The target is DNA polymerase III subunit gamma/tau.

Target sequence: MKFSTREDIEAPADYVFSQVSDFASFERRALRHGAQVSRVDQNGGTPDVGTQWKIAFKFRGRNRKLDATLEEIESPVGYSVAGASDGMTIRTNVELVPLSPTRTRILVGVELRSKSFTARLVLESMKLAKTKLNKRFRARVVEFAEDIEDRYRKGG

Starting minibinder sequence: MKFKLTDEEEAKLFRLLRKLFEEADDDDEIDATLDEIEAFVDKLDDGNDDEDDAAIKEARKKGGRKSKRVERFAAGFFDAVLDLIFRNQ

This is the structural model for those sequences.
Amino acid sequence: MKFSTREDIEAPADYVFSQVSDFASFERRALRHGAQVSRVDQNGGTPDVGTQWKIAFKFRGRNRKLDATLEEIESPVGYSVAGASDGMTIRTNVELVPLSPTRTRILVGVELRSKSFTARLVLESMKLAKTKLNKRFRARVVEFAEDIEDRYRKGG
Amino acid sequence: MKFKLTDEEEAKLFRLLRKLFEEADDDDEIDATLDEIEAFVDKLDDGNDDEDDAAIKEARKKGGRKSKRVERFAAGFFDAVLDLIFRNQ
Repeated sequence: MKFSTREDIEAPADYVFSQVSDFASFERRALRHGAQVSRVDQNGGTPDVGTQWKIAFKFRGRNRKLDATLEEIESPVGYSVAGASDGMTIRTNVELVPLSPTRTRILVGVELRSKSFTARLVLESMKLAKTKLNKRFRARVVEFAEDIEDRYRKGG
Repeated sequence: MKFKLTDEEEAKLFRLLRKLFEEADDDDEIDATLDEIEAFVDKLDDGNDDEDDAAIKEARKKGGRKSKRVERFAAGFFDAVLDLIFRNQ
């Protein structure tokens, strides 16, 4: 099951890339919101292909675990992350297209696949609401893009 | 199109699917029923992944208005996935 959208950001591609690929900021924010995030390699270096995270979080009172791997990354073009949780796989793709020196298009894709029978039941139920879920997905990407644009305007 | 099921195993699977789509009234019941289905299915041989989708779709249709609870549960799961991807502010 795939979701994709695009948004235009009034910022240069290298700035937008620095924001979308700032995985260290993701780790810090996730910790502040009660998720546990750790890198498997513990080296603290700049993430590259093969970097892995273990993420523990709560969903509806249940403890969930997600293993994430950075599979592709190229500045300022984009990146791909593959995740696995609870019989579900989650692939996220981010691609940047420079439209001008000060304007960038971000393309965001999310693909969900099931590896278990119960995950398959969940995905089949999502397909009935695909239009509504796509609207929620687009709204989250818009908020994300607007936050990047606002940060660029306030100080670059 | 299906697990290698005896008649009794097939009947039990369809009872669990009806429980999920027709009887579960809230998220806790949906979760408990999904756990029950997973425990049952883990004991079975699965010979065909792609054909199981048709059985699931048919059971969901028979659930009618009750299947909306499962749909809302799945939407909440999707929202949690988006929160993880987009670094919940």

All structures and binding outcomes here are computed predictions, not measurements.

## Step 1: D35V

Problem: Explain whether D35V, in binder helix 2, gains or loses predicted affinity compared with the starting design.

Solution: Neither; predicted affinity is about the same. D35 forms a salt bridge with target R62, while valine finds no lasting partner. The bridge seems dispensable, perhaps because binder D31 also pairs with R62. The starting design remains the running best.

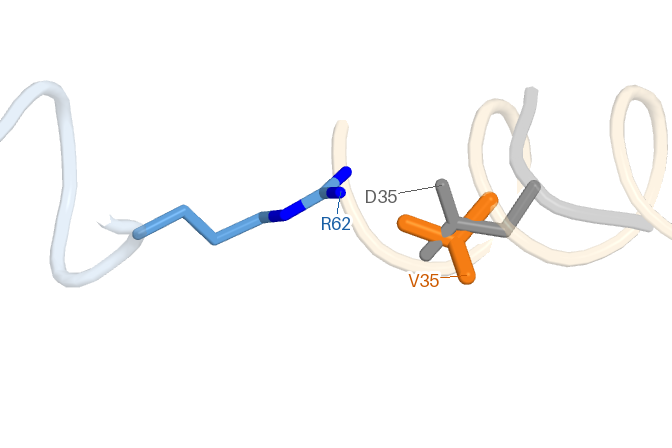
D35V beside target R62, with the old side chain gray, the new one orange and target residues blue. These views use one predicted model apiece and draw its polar contacts as dashes; the text follows the consensus of the predictions, so the two can differ.

## Step 2: A55L

Problem: Would you expect A55L, in binder helix 3, to destabilise the complex?

Solution: No, the complex is likely stabilised, and A55L joins the running best. Neither alanine nor leucine steadily touches the target, and binder L34 loses contact with target L121, so the contacts do not explain the gain. Leucine may improve the binder's internal packing.

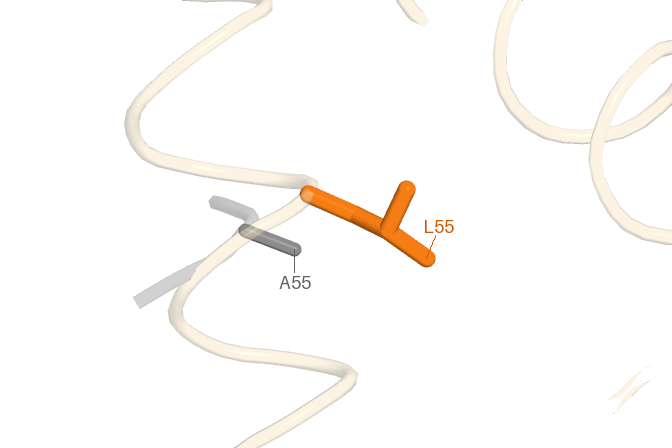
A55L, with no target residue close enough to draw.

## Step 3: R72A

Problem: Does R72A, in binder helix 4, reduce predicted affinity?

Solution: No, it leaves it about as is. Arginine and alanine both only graze target R60, so the long charged side chain appears to add little. New contacts from the binder's tail to target F26, R29 and A30 bring no net benefit, and the mutation is not kept.

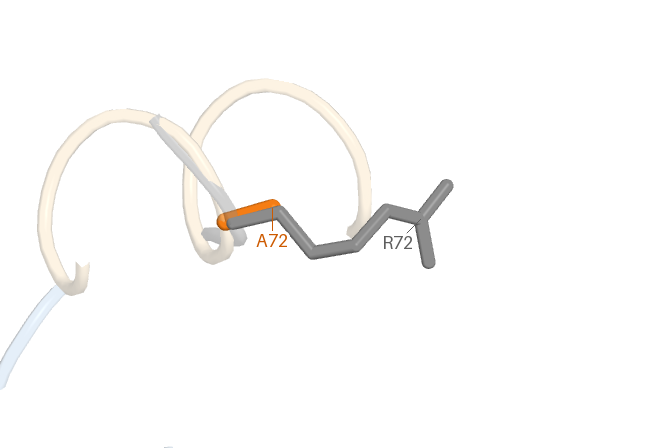
R72A, with no target residue near enough to appear.

## Step 4: D79Y

Problem: Explain whether D79Y, in binder helix 4, gains or loses affinity compared with the running best.

Solution: It loses a great deal of predicted affinity and is dropped. D79 forms a salt bridge with target R136, whereas the variant cannot be placed reliably on the target. Tyrosine removes the complementary charge and adds bulk, and either could be responsible.

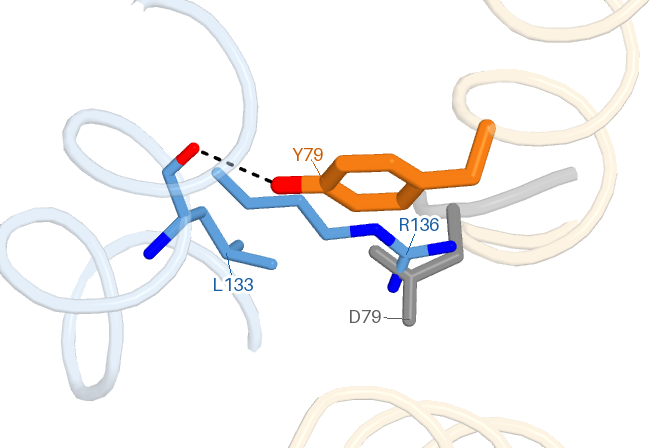
D79Y with target L133 and R136.

## Step 5: F73E

Problem: Would you expect F73E, in binder helix 4, to destabilise the complex?

Solution: Yes, it is likely destabilised severely, so F73 stays. The ring lies against target R60, and with glutamate the binding mode becomes uncertain. Although an acid might seem a natural partner for arginine, this site probably needs a broad aromatic surface against the arginine's side chain.

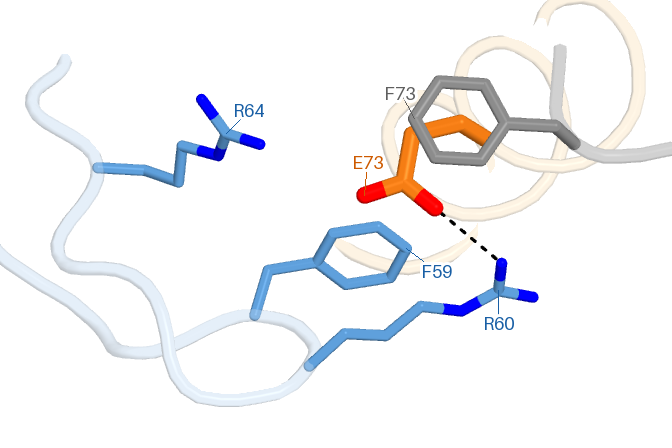
F73E with target F59, R60 and R64.

## Step 6: F78L

Problem: Does F78L, in binder helix 4, reduce predicted affinity?

Solution: Yes, it reduces it, and F78 is retained. Phenylalanine sits in a hydrophobic pocket of target F3, L112, M126, L133 and F137. The leucine variant yields no dependable model of the complex. Leucine is also hydrophobic, but probably too small and differently shaped to fill this pocket.

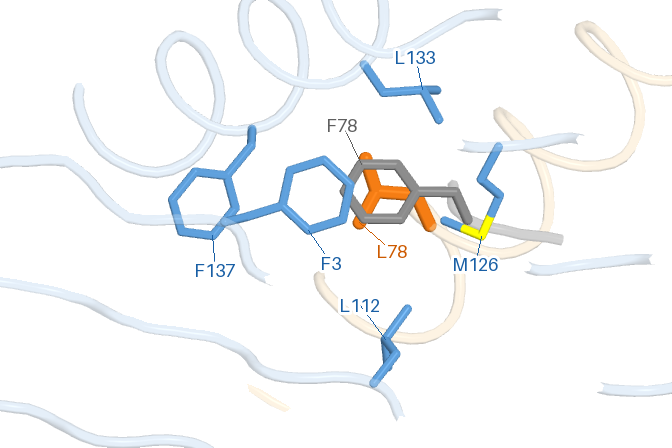
F78L among target F3, L112, M126, L133 and F137.

## Step 7: V41P and F86N

Problem: Explain whether V41P in binder helix 2, with F86N in its tail loop, gains or loses affinity.

Solution: The pair loses much predicted affinity and is discarded. V41 touches target F117, while F86 nestles among target V108, F137, R140, V141 and F144. The variant has no trustworthy placement. Proline may disrupt the helix and polar asparagine may suit the largely nonpolar pocket poorly, but their effects cannot be separated.

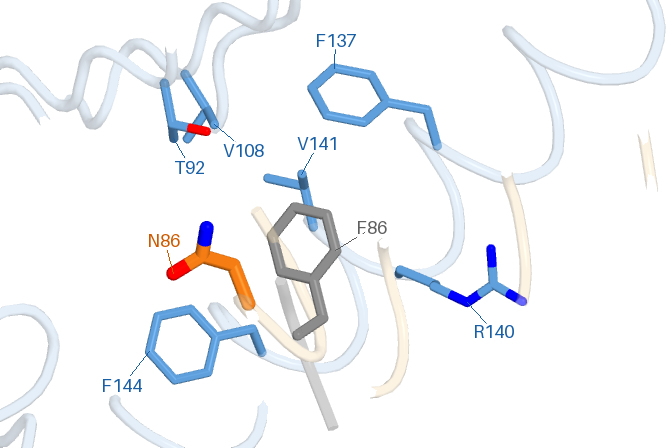
F86N with target T92, V108, F137, R140, V141 and F144.

## Step 8: D53N and F73Y

Problem: Would you expect D53N in binder helix 3, with F73Y in helix 4, to destabilise the complex?

Solution: No, it is likely stabilised, and both mutations enter the running best. Y73 still rests against target R60 and adds a backbone hydrogen bond with it. Unlike glutamate in step 5, tyrosine preserves the aromatic ring. N53 gives up the aspartate's salt bridge with target R120 and only brushes that residue. Neither mutation can be credited alone.

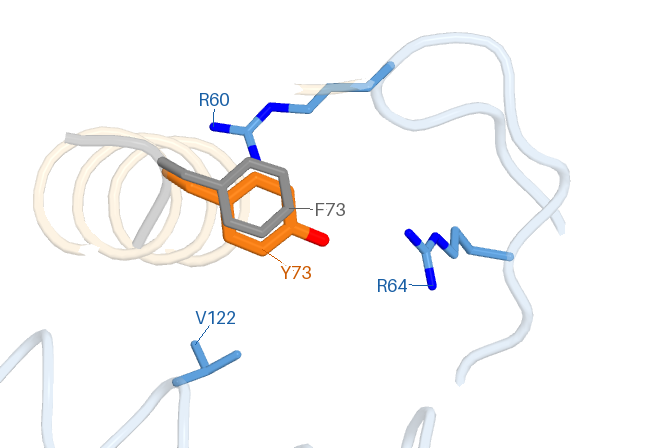
F73Y with target R60, R64 and V122.

## Step 9: D52K

Problem: Does D52K, in binder helix 3, reduce predicted affinity?

Solution: No, it raises it, and K52 is carried forward. Lysine keeps the contact with target F117 but loses the salt bridge to target R120, which now hydrogen-bonds to binder N53. Helix 1 also changes its contacts: L20 meets target L121 as L13 and L17 disengage. Lysine's long hydrocarbon stem may suit F117, or its charge may ease repulsion in this acidic stretch of the binder.

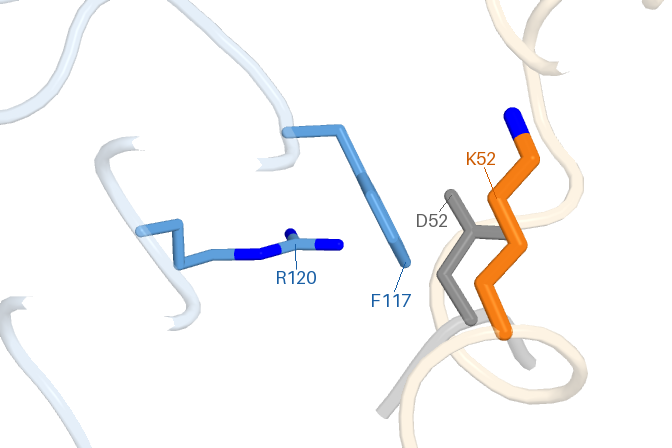
D52K with target F117 and R120.

## Step 10: L82G and D83K

Problem: Explain whether L82G with D83K, both in binder helix 4, gains or loses affinity.

Solution: Predicted affinity falls sharply, and neither is kept. L82 lies against target F137 and R140, and D83 forms a salt bridge with R140. The variant's position on the target is uncertain. Glycine removes a packing side chain and tends to weaken helices, while lysine puts positive charge near arginine; either or both could matter.

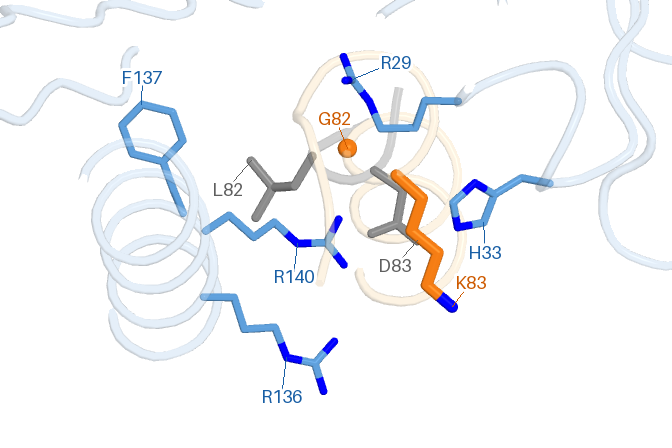
L82G and D83K with target R29, H33, R136, F137 and R140.

## Step 11: L84Y

Problem: Would you expect L84Y, in binder helix 4, to destabilise the complex?

Solution: No, stability likely stays about the same, and L84 remains. Leucine leans on target F26, whereas tyrosine only skims target F26 and I55. The position seems to have room for a ring without rewarding it.

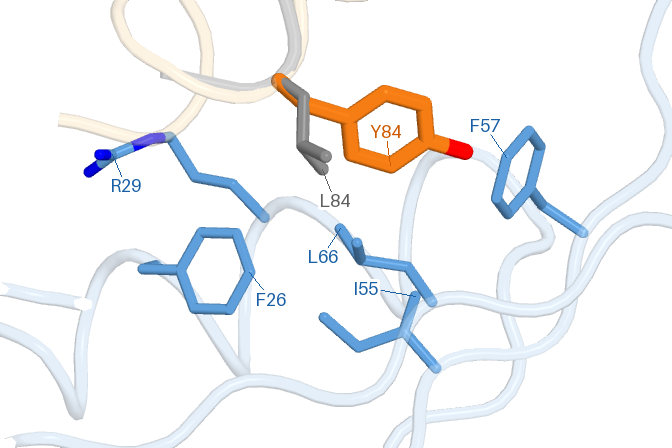
L84Y with target F26, R29, I55, F57 and L66.

## Step 12: D49E and L82F

Problem: Does D49E in binder helix 3, with L82F in helix 4, reduce predicted affinity?

Solution: Yes, it reduces it greatly, and the pair is dropped. E49 preserves the salt bridge with target R120. F82 keeps target F137 but trades R140 for V110, while binder Y73 and A74 lose contacts with target R60 and S125. The larger ring may displace helix 4, though D49E could also contribute.

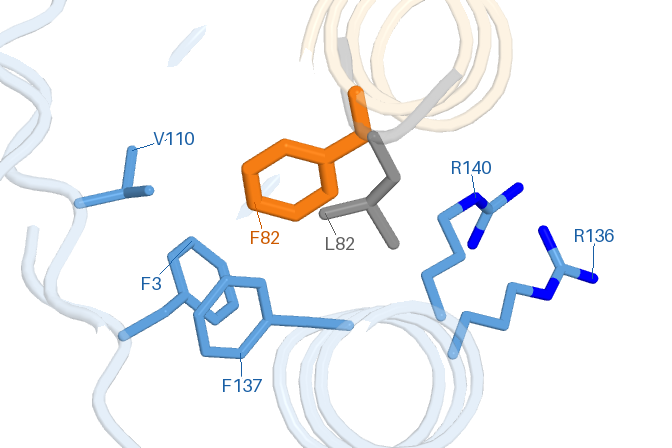
L82F with target F3, V110, R136, F137 and R140.

## Step 13: D31W and Q89N

Problem: Explain whether D31W in binder helix 2, with Q89N at its C-terminus, gains or loses affinity.

Solution: It loses substantial predicted affinity and is set aside. Tryptophan touches target R62 and R64 but cannot keep D31's salt bridge to R64. The shorter N89 loses glutamine's contact with target E143, and binder F77 comes away from target M88 and M126. The lost charge pair is a plausible cause, but is not tested alone.

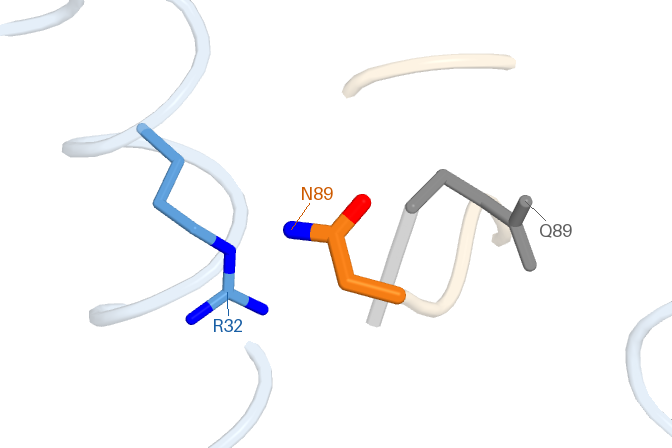
Q89N near target R32, with the old binder laid onto the new pose.

## Step 14: V81F

Problem: Would you expect V81F, in binder helix 4, to destabilise the complex?

Solution: No, stability is likely little changed, and V81 stays. Phenylalanine keeps valine's contact with target I90 and reaches target V110. However, binder I85 loses V110, and binder F77 loses target M88 and M126. The extra bulk appears to redistribute packing without improving it.

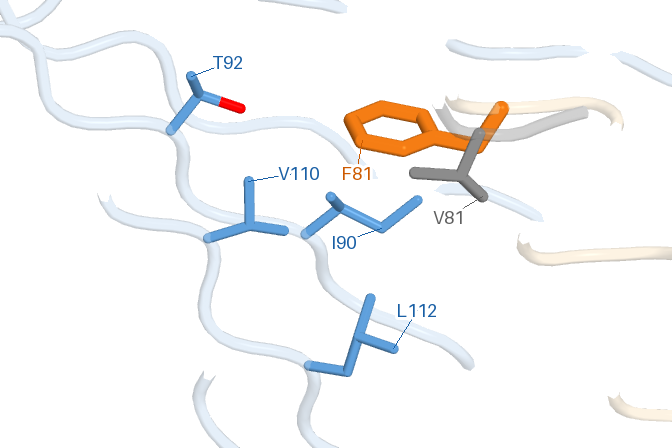
V81F with target I90, T92, V110 and L112.

## Step 15: D31E and R60I

Problem: Does D31E in binder helix 2, with R60I in binder helix 3, reduce predicted affinity?

Solution: Yes, by a large margin, so neither is kept. E31 moves the salt bridge from target R64 to R62. Binder R60 hydrogen-bonds to target S125 and touches target L128; isoleucine does neither and lies against target E124 instead. A nonpolar group may suit that polar surface poorly, although the shifted bridge could matter too.

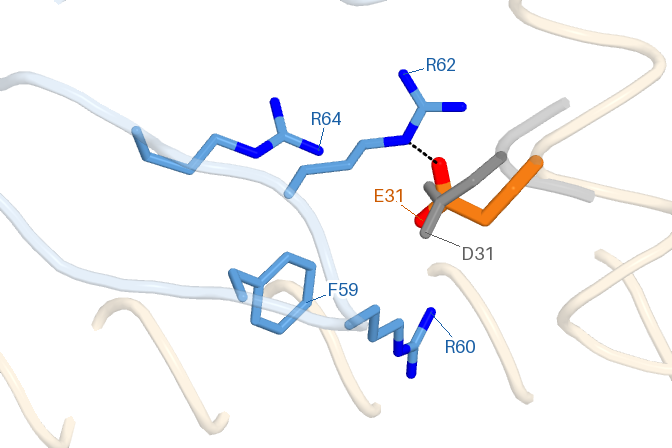
D31E with target F59, R60, R62 and R64.

## Step 16: E38L

Problem: Explain whether E38L, in binder helix 2, gains or loses affinity.

Solution: It suffers a large predicted loss and is discarded. E38 sits against target T118 and hydrogen-bonds to both its side chain and backbone. Leucine's side chain can make neither bond, and no reliable bound arrangement emerges. This suggests that E38 is a polar anchor.

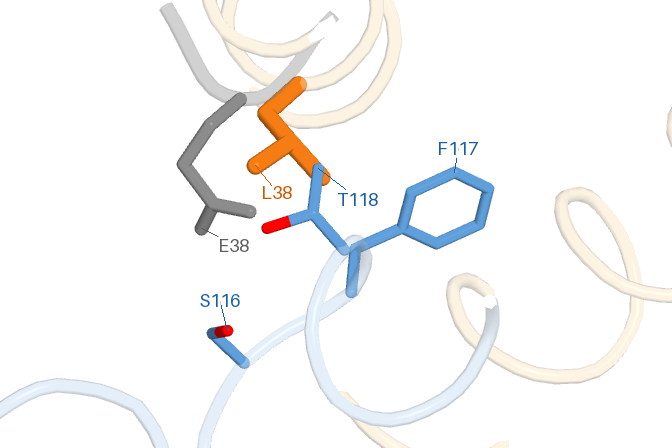
E38L with target S116, F117 and T118, the variant laid onto the earlier design's pose.

## Step 17: R87K

Problem: Would you expect R87K, in the binder's tail loop, to destabilise the complex?

Solution: No, stability likely stays about level, and R87 is retained. Arginine touches target F26, while lysine touches target H33 instead. The tail seems able to accommodate either long, positive side chain.

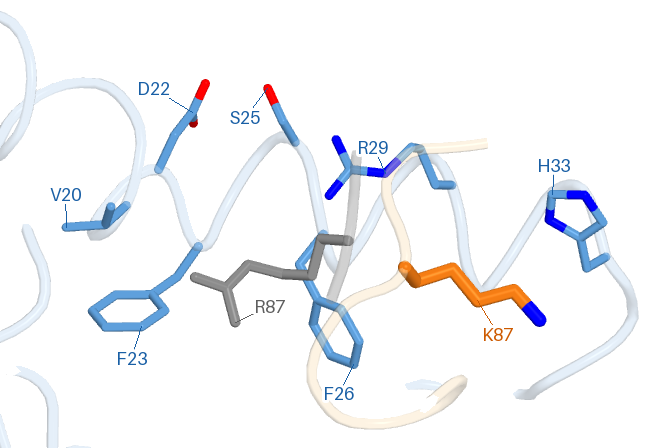
R87K with target V20, D22, F23, S25, F26, R29 and H33.

## The final design

The best design overall carries D52K, D53N, A55L and F73Y. It is predicted to bind far better than the starting design, with a confidently modelled interface.

Final sequence: MKFKLTDEEEAKLFRLLRKLFEEADDDDEIDATLDEIEAFVDKLDDGNDDEKNALIKEARKKGGRKSKRVERYAAGFFDAVLDLIFRNQ

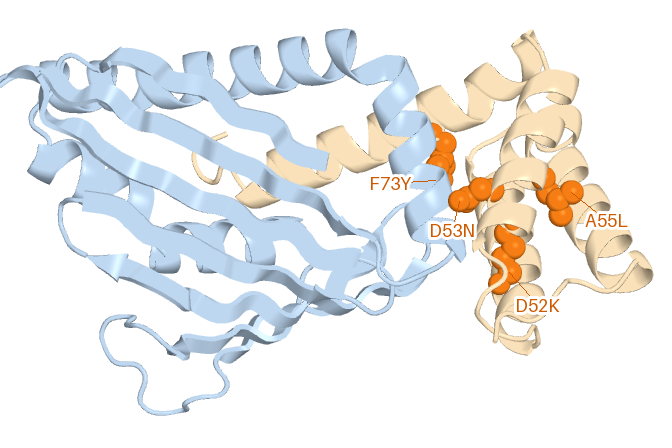
The final complex, with the target pale blue, the binder pale orange and side chains that differ from the start as orange spheres.

## What the predictions favor

The predictions favor a hydrophobic face along binder helix 4 and its tail. Position 78 prefers phenylalanine to leucine in the pocket around target M126 and F137, and position 73 suits an aromatic ring against target R60. L82 and F86, near target F137 and R140, look worth preserving, although they are changed only in pairs.

Around that face, the models favor acids at binder 38, for target T118, and at 79, for target R136. Paired mutations give weaker support to binder D31 facing target R64, D83 facing target R140, and binder R60 facing target S125. In helix 3, lysine at 52 and leucine at 55 are favored, as is N53 in combination with Y73.

The changes to avoid are shrinking F78, making position 73 acidic, and replacing E38 or D79 with uncharged, more hydrophobic residues. Extra bulk at 81 or 84 brings no predicted gain, and not every salt bridge is needed: those from D35 and D52 can go without predicted cost.